# Nanobody candidates against a Thermoactinomycetaceae peptidyl-prolyl cis-trans isomerase

The target is the peptidyl-prolyl cis-trans isomerase from Thermoactinomycetaceae, possibly one domain of it.

Target sequence: MEAIILITGKVNHTVTLDPTLWIFDERRFEMKEYFPDIDGLGMEFAPFLAHAEPQVDADHVVLHQQDGTQIPLSLKAAQQAILQFAEQGKPIGSDGPALFYLNDGSHRNQPIGSIRKVEVK

Starting nanobody sequence: DVQLVESGGGLVQAGGSLGLSCAASGTDFSEALIGWYRQAPGKQREMVATSAGDDETIYADSAKGRFTISRDNAKNTVYLQMNSLKPEDTAVYYCNYLNIKTRSWGDNYWGQGTQVTVSS

Computed backbone of the complex, before any changes:
């Protein structure tokens, strides 16, 4: 099972995310900083999305889950998203490699798991 | 069980307008992504518009400026107003209910579709 997430689509650069490396990333933070009831470590999604350089006509993203489910989100929602990559000092288990949290006041405690690709459209 | 019933399809002249509705039973729209997708003959099903909660909407490039999605959570109904219709909008239009489950994958339900035909 792959432990990576791709950012692709209407971007200048395809980006590969490897959440197993984020424990070494200085940008990591405690999830409690955004969600007081959630223990673990997280990363903001926006810098990764910016690294992919969405094209000027990009409008939204589609999250592709392992089972083929496609979840459309606005670019704004994606740019505000938080990715949890560790809980209890360990990587996210079977619904990993990261849990995608909306940070727009909706569904804030209901993360989206099992993501393999973020497609910019 | 979740059931979605689309209505409002039909034949319309190019430049015309058509309103679609999708009534849901067995569920509550307030926590779901509700959307309209379409499939033309020989093509893959594609997103047209998605309503993500009360204030957030997402449109495919082909729909922007012409189509408007709205929802009425009290009636468990989602609507698609289609204006300035073109022959390339001819397709079967499907309502989609997507309930995002915590830590896994979302439940995904589809209606049976309603045909929209735009003649030139």
């Amino acid at each position: 099972m792959e432990a990576i997430i791709l950012i692709t689509g209407k971007v200048n650069h395809t980006v590969t995310l490897d959440p197993t490396l984020w424990i070494f990333d200085e940008r990591r933070f405690e999830m409690k900083e955004y969600f007081p009831d959630i223990d673990g470590l997280g990363m903001e999604f926006a810098p990764f999305l910016a690294h992919a350089e969405p094209q000027v006509d990009a409008d939204h993203v589609v999250l592709h889950q392992q089972d083929g489910t496609q979840i459309p989100l606005s670019l704004k929602a994606a740019q505000q998203a938080i990715l949890q990559f560790a809980e209890q000092g360990k990587p996210i288990g079977s619904d990993g490699p990261a849990l995608f949290y909306l940070n727009d006041g909706s569904h804030r405690n209901q993360p989206i798991g099992s993501i393999r690709k973020v497609e910019v459209k | 069980d979740v059931q979605l019933v689309e209505s409002g399809g039909g034949l319309v002249q190019a430049g015309g307008s058509l309103g679609l509705s999708c009534a849901a039973s067995g569920t509550d729209f307030s926590e779901a992504l509700i959307g309209w997708y379409r499939q033309a003959p020989g093509k893959q099903r594609e997103m047209v518009a998605t309503s993500a909660g009360d204030d957030e909407t997402i449109y495919a490039d082909s729909a922007k400026g012409r189509f408007t999605i709205s929802r009425d959570n009290a009636k468990n109904t989602v609507y698609l107003q289609m204006n300035s219709l073109k022959p390339e909008d001819t397709a079967v239009y499907y309502c989609n209910y997507l309930n995002i489950k915590t830590r896994s994958w979302g439940d995904n339900y589809w209606g049976q579709g309603t045909q929209v035909t735009v003649s030139s």

Every structure and every effect on binding below is a plausible guess from a computed model; nothing has been measured.

## I58H/W105H

The first candidate carries two replacements, with residues counted straight along the chain rather than by an antibody scheme. Ile58, in CDR2, rests against the target's His60, Pro72 and Leu73. Trp105, in CDR3, lies against the target's Asp67. Both become histidine.

What I58H/W105H does, basically, is reduce predicted binding by a large margin. The model offers no contacts reliable enough to read for either histidine. A likely factor is that histidine is more polar than isoleucine and suits a greasy contact less well, but the two changes are not separated. The starting design stays the running best.

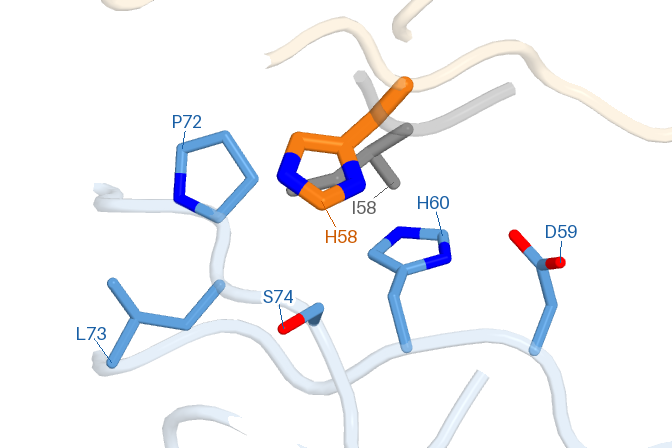
Close-up of I58H, with the old side chain in gray, the new one in orange and target residues Asp59, His60, Pro72, Leu73 and Ser74 in blue. Throughout, dashed lines are the polar contacts of just the one model drawn; the discussion ignores those that don't recur across predictions.

## R103S

Arg103, in CDR3, forms salt bridges with the target's Glu87 and Asp95 and also lies against its Leu99 and Pro111. Here it becomes serine.

For the R103S variant, the predicted strength of binding persists, at about the same level. Ser103 only grazes the target's Gln110 and Pro111, so both salt bridges are gone. Elsewhere, the binder's Ser104 gains a hydrogen bond to the target's Asp95, and Glu56 is no longer close to the like-charged Asp104 of the target. These shifts may offset the loss, though the contacts do not settle it. The starting design is kept.

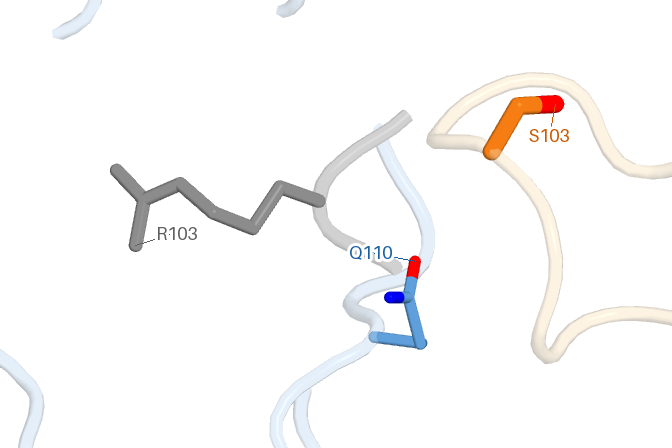
Close-up of R103S, with the old binder laid onto the new pose and target residue Gln110 drawn.

## L33S

Leu33, in CDR1, makes slight contact with the target's Ile71 and Pro72. The replacement is serine, smaller and polar.

For the L33S variant, binding to the target probably deteriorates, by a plain margin in the prediction. Ser33 has no contacts that can be read with confidence. Since this is a single change, the drop belongs to it, and the likely reason is the loss of a nonpolar side chain beside Ile71 and Pro72. The starting design remains the running best.

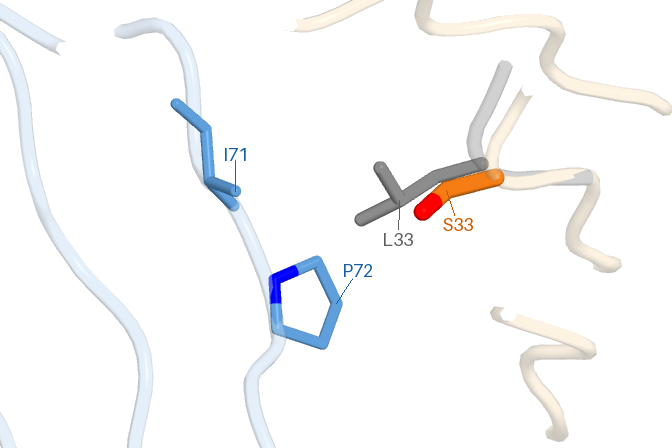
Close-up of L33S, with target residues Ile71 and Pro72 drawn.

## I58T/R103H/G106A

This candidate changes three positions. Ile58 again gives up its place against the target's His60, Pro72 and Leu73, now to threonine. Arg103, with its salt bridges to Glu87 and Asp95, becomes histidine. Gly106, in CDR3, has no steady contact with the target and becomes alanine.

Predicted binding was evaluated for I58T/R103H/G106A, which hurt binding badly. None of the three new residues is placed reliably. R103S held level, so losing Arg103 need not be costly in itself; the smaller, more polar Thr58 may matter more, but nothing here isolates it. The starting design carries on.

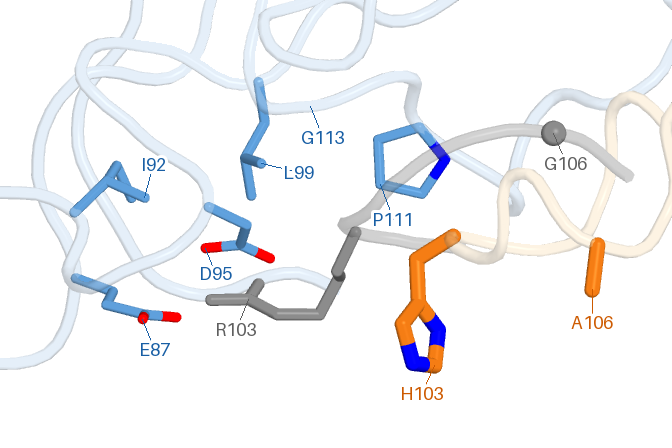
Close-up of R103H and G106A, with the variant laid onto the earlier design's pose and target residues Glu87, Ile92, Asp95, Leu99, Pro111 and Gly113 drawn.

## D28T/E56P/I58L

Asp28, in CDR1, has no steady contact with the target and becomes threonine. Glu56, in CDR2, hydrogen-bonds to both the backbone and the side chain of the target's Ser74, while sitting near the like-charged Asp104; it becomes proline. Ile58 becomes leucine, which is equally greasy but differently branched.

There is reason to expect, from the model, that D28T/E56P/I58L makes binding to the target much weaker. The new contacts cannot be read. The proline side chain cannot hydrogen-bond, so the loss of Glu56's bonds to Ser74 is a reasonable suspect, though the three changes come as a package. The starting design stays in place.

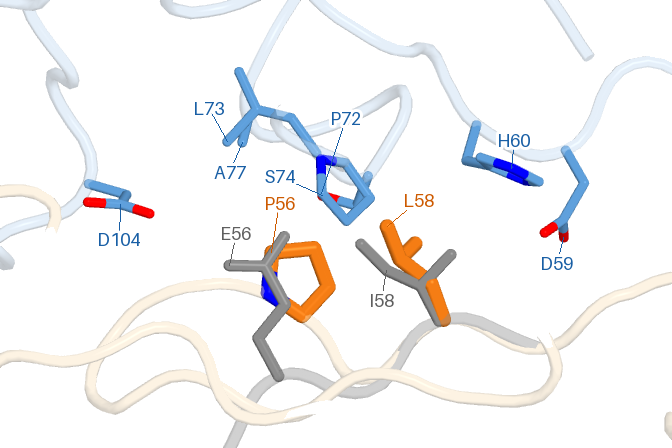
Close-up of I58L and E56P, with the variant laid onto the earlier design's pose and target residues Asp59, His60, Pro72, Leu73, Ser74, Ala77 and Asp104 drawn.

## E56W/W105R/G106D

Glu56, hydrogen-bonded to the target's Ser74, becomes tryptophan. Trp105, resting against the target's Asp67, becomes arginine. Gly106, without a steady partner, becomes aspartate.

Predicted binding of this binder to the target, given E56W/W105R/G106D, drops plainly. The model leaves all three new side chains uncertain. Tryptophan is large and mostly nonpolar, a poor stand-in for a glutamate that bonds to a serine, and that may be part of the cause. The individual shares stay unknown, and the starting design is retained.

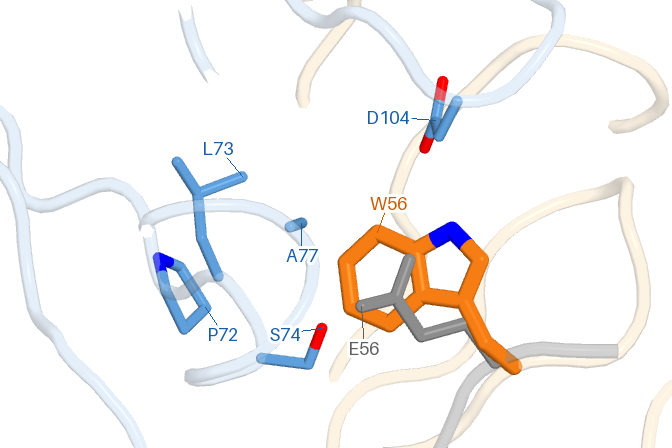
Close-up of E56W, with target residues Pro72, Leu73, Ser74, Ala77 and Asp104 drawn.

## L98N/G106H

Leu98, in CDR3, sits against the target's Ile71 and becomes asparagine. Gly106, still with no steady contact, becomes histidine.

What L98N/G106H does, basically, is reduce binding sharply, according to the prediction. Neither new residue has a dependable position. Putting a polar asparagine where leucine meets isoleucine probably costs nonpolar contact, but the bulkier histidine may contribute too. The starting design is still the one to beat.

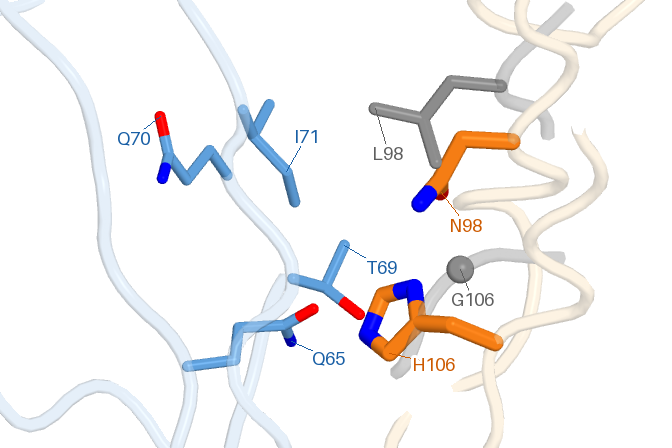
Close-up of L98N and G106H, with target residues Gln65, Thr69, Gln70 and Ile71 drawn.

## E56F/R103F

Two charged residues become phenylalanine: Glu56, bonded to the target's Ser74, and Arg103, bridged to its Glu87 and Asp95.

For the E56F/R103F variant, the predicted strength of binding shrinks by a large margin. The model gives no clear contacts for either ring. Phenylalanine can replace neither the hydrogen bonds of Glu56 nor the charge of Arg103; because R103S also gives up that charge and holds level, the charge alone is an unlikely explanation. The starting design goes forward.

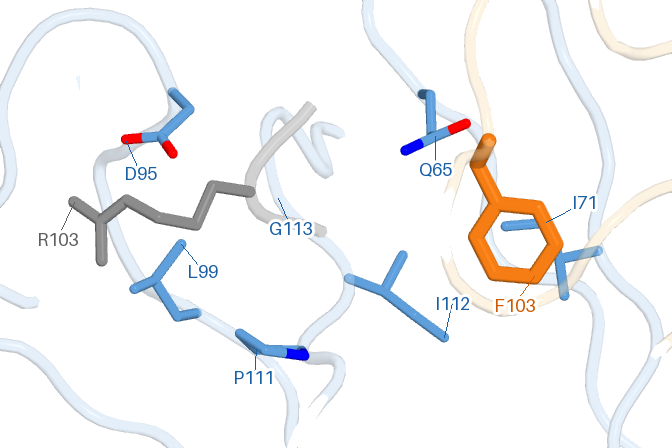
Close-up of R103F, with the variant laid onto the earlier design's pose and target residues Gln65, Ile71, Asp95, Leu99, Pro111, Ile112 and Gly113 drawn.

## L33V/I58M/Y59F

Leu33, lightly touching the target's Ile71 and Pro72, becomes valine. Ile58, set against His60, Pro72 and Leu73, becomes methionine. Tyr59, in CDR2, has slight contact with the target's Asp59 and His60 and becomes phenylalanine, losing its hydroxyl.

For the L33V/I58M/Y59F variant, binding to the target probably deteriorates, and the predicted loss is large. No new contact is firm enough to interpret. All three replacements are nonpolar, so greasiness alone does not appear to be enough; shape may matter, but the culprit cannot be singled out. The starting design remains the running best.

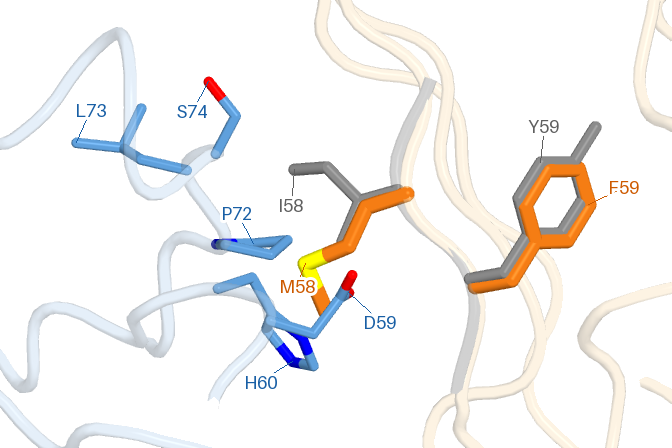
Close-up of I58M and Y59F, with the variant laid onto the earlier design's pose and target residues Asp59, His60, Pro72, Leu73 and Ser74 drawn.

## I58V/S104D

Ile58 becomes valine, one carbon shorter. Ser104, in CDR3, makes a hydrogen bond through its backbone to the target's Gln65 and becomes aspartate.

Predicted binding was evaluated for I58V/S104D, which hurt binding plainly. Both new residues lack a reliable placement. Valine fills less space than isoleucine, and aspartate brings negative charge to a loop near the target's acidic Asp95; either could contribute. The starting design is kept.

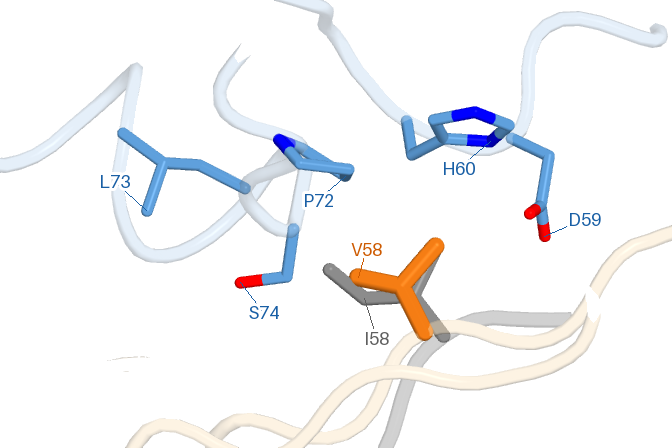
Close-up of I58V, with target residues Asp59, His60, Pro72, Leu73 and Ser74 drawn.

## E31D

Glu31, in CDR1, makes a hydrogen bond through its backbone to the target's His107. Aspartate keeps the charge on a shorter side chain.

There is reason to expect, from the model, that E31D makes binding to the target neither stronger nor weaker. Asp31 has no steady contact, while the binder's Ser104 gains a hydrogen bond to the target's Asp95. That gain may balance the lost bond to His107. The starting design, with Glu31, stays the running best.

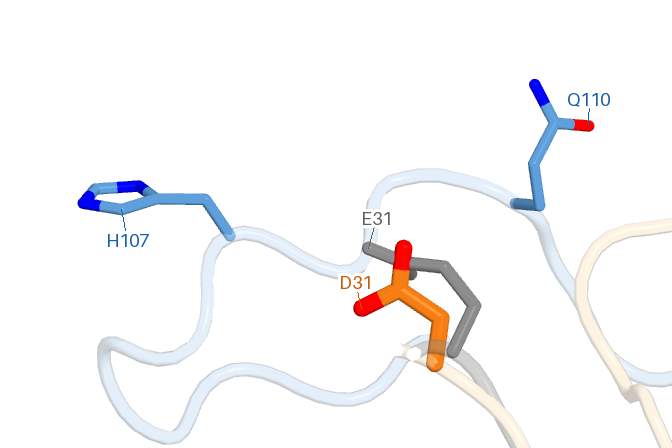
Close-up of E31D, with target residues His107 and Gln110 drawn.

## K101L

Lys101, in CDR3, has no steady contact with the target. It becomes leucine, exchanging a positive charge for a nonpolar side chain.

Predicted binding of this binder to the target, given K101L, rises plainly. Leu101 now lies against the target's His107 and Gln110, and the backbone of Arg103 gains a hydrogen bond to the backbone of Gly113. The nearness of Glu56 to the target's Asp104 also disappears. The new contacts are the likely source of the gain. K101L is carried forward, and the design holding it becomes the running best.

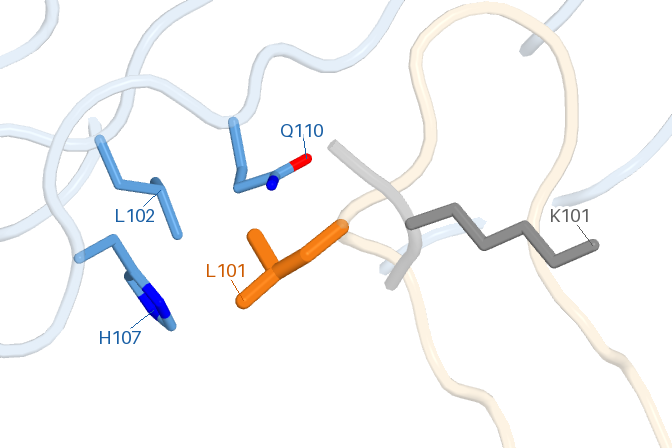
Close-up of K101L, with the old binder laid onto the new pose and target residues Leu102, His107 and Gln110 drawn.

## S104W

On the K101L background, Ser104 still hydrogen-bonds through its backbone to the target's Gln65. Here it becomes tryptophan, far larger.

What S104W does, basically, is reduce predicted binding by a plain margin. Trp104 finds no steady partner. Leu101 loses its contact with the target's Gln110, and the backbone bond between Arg103 and Gly113 goes as well. The bulky side chain probably disturbs its neighbors in the loop. The K101L design remains the running best.

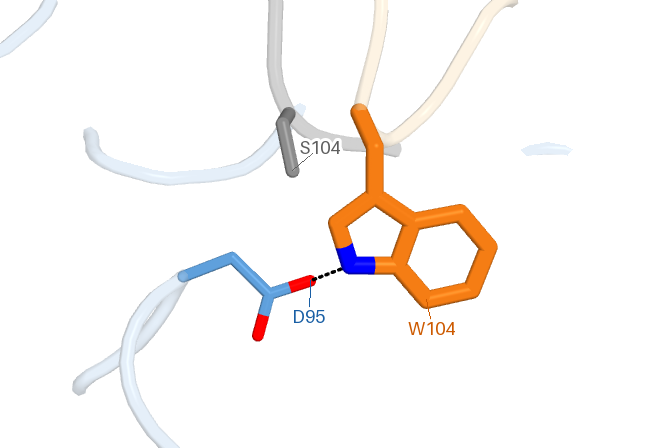
Close-up of S104W, with target residue Asp95 drawn.

## E31D/G106T

Glu31 now only grazes the target's His107 and becomes aspartate. Gly106, in slight contact with the target's Gln65, becomes threonine.

For the E31D/G106T variant, the predicted strength of binding grows plainly. Thr106 makes light contact with the target's Gln65, Thr69 and Ile71, while Asp31 has no steady contact. Against that, Leu101 loses Gln110, Arg103 no longer lies against Asp95, and the Ser104 backbone bond to Gln65 is gone. The contacts therefore explain the gain poorly. E31D alone is level on the starting design, which points loosely toward Thr106. Both replacements join K101L in the new running best.

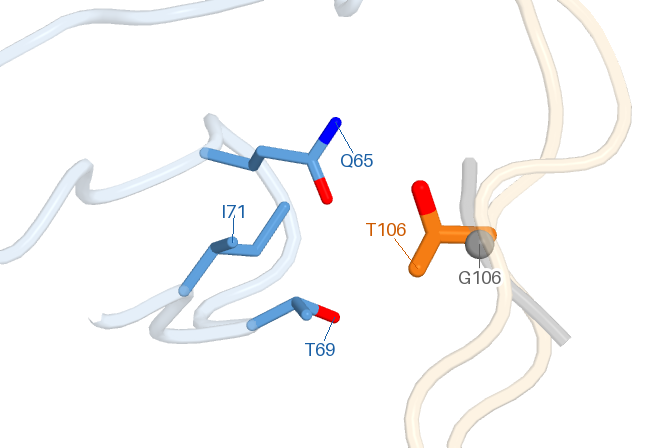
Close-up of G106T, with target residues Gln65, Thr69 and Ile71 drawn.

## L33I/S104W

Leu33 rests against the target's Pro72 and becomes isoleucine. Ser104, now hydrogen-bonded to the target's Asp95, becomes tryptophan.

For the L33I/S104W variant, binding to the target probably persists unchanged, or nearly so. Ile33 keeps the contact with Pro72, as a similar nonpolar side chain might. Trp104 keeps a hydrogen bond to Asp95 and also lies against it, and Thr106 gains a hydrogen bond to Gln65. Why these additions bring no predicted gain is not evident. The running best keeps Leu33 and Ser104.

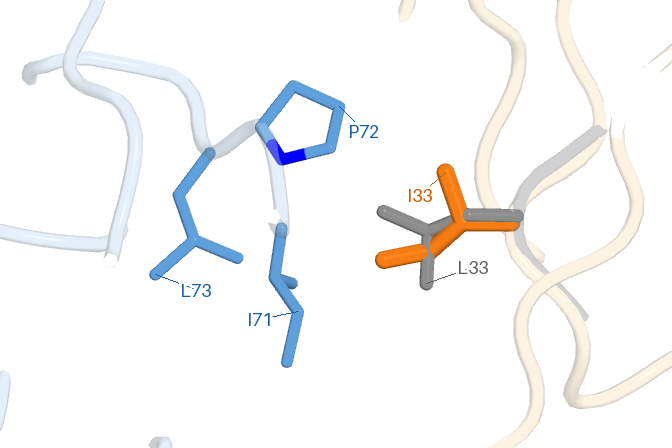
Close-up of L33I, with target residues Ile71, Pro72 and Leu73 drawn.

## L33I/L101R/S104W

Leu33 and Ser104, with the same contacts to Pro72 and Asp95, again become isoleucine and tryptophan. Leu101, which now makes only slight contact with the target's Gln110, becomes arginine.

Predicted binding was evaluated for L33I/L101R/S104W, which helped binding plainly. Ile33 stays against Pro72, Trp104 bonds to and rests against Asp95, and Thr106 hydrogen-bonds to Gln65 and lies against Thr69. Arg101 touches Gln110 as lightly as leucine did. Only L101R separates this candidate from the level L33I/S104W, so arginine seems to help in this setting, yet its contacts do not show how. All three replacements are carried forward.

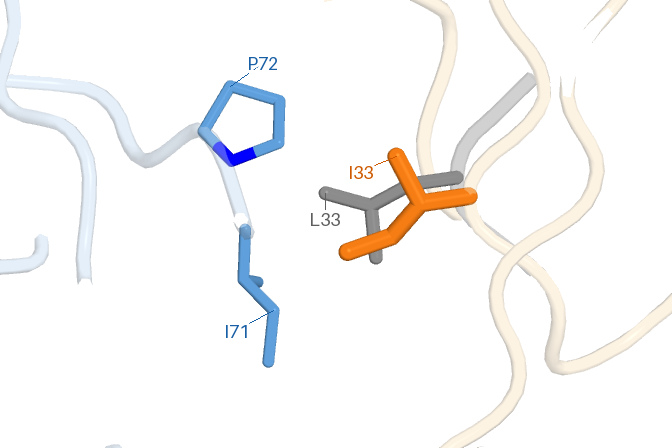
Close-up of L33I, with target residues Ile71 and Pro72 drawn.

## The final design

This last candidate is the overall best. Relative to the start it carries E31D/L33I/K101R/S104W/G106T, and its predicted binding is far stronger. Its modelled interface deserves moderate confidence.

Final nanobody sequence: DVQLVESGGGLVQAGGSLGLSCAASGTDFSDAIIGWYRQAPGKQREMVATSAGDDETIYADSAKGRFTISRDNAKNTVYLQMNSLKPEDTAVYYCNYLNIRTRWWTDNYWGQGTQVTVSS

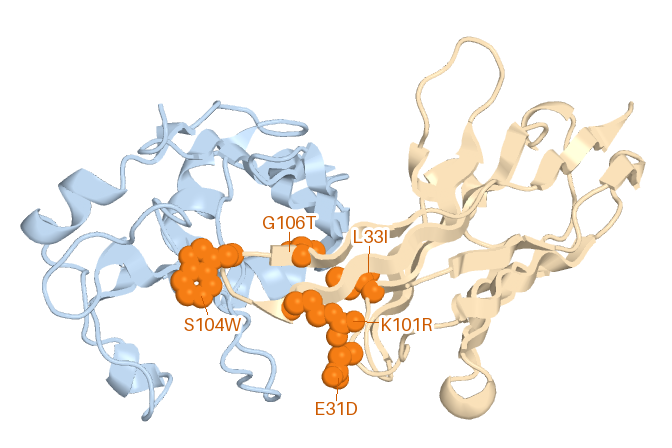
The whole final complex, with the target in pale blue, the binder in pale orange and the side chains that differ from the start as orange spheres.

## What this target wants from a binder

The predictions favor a nonpolar patch facing the target's His60, Ile71, Pro72 and Leu73. Position 58 is best left as isoleucine: histidine, threonine, leucine, methionine and valine all appear in weaker candidates, though always with other changes. Position 33 wants a nonpolar side chain; serine alone weakens predicted binding, while isoleucine is accepted. Leu98, against Ile71, also looks worth keeping, on the evidence of one paired change.

Beside that patch, position 56 favors a side chain that can hydrogen-bond to Ser74. Glutamate does so, and the candidates with proline, tryptophan or phenylalanine there all fall, again never in isolation. Lys64, in a salt bridge with the target's Asp59, is untested but worth preserving.

The CDR3 loop depends more on context. Arg103 pairs sensibly with the acidic Glu87 and Asp95, yet serine holds level, so it is helpful rather than proven essential. Position 101 gains from leucine on the starting design and apparently from arginine later, so neither charge nor greasiness alone sets the rule. Tryptophan at 104 hurts in one background and is tolerated in a later one, where it meets Asp95. Threonine at 106 accompanies a gain, whereas alanine, aspartate and histidine appear only in weaker mixtures.

What to avoid, then, is polar replacement in the nonpolar patch, loss of the hydrogen bonds to Ser74, and a bulky change in CDR3 judged without regard to its neighbors.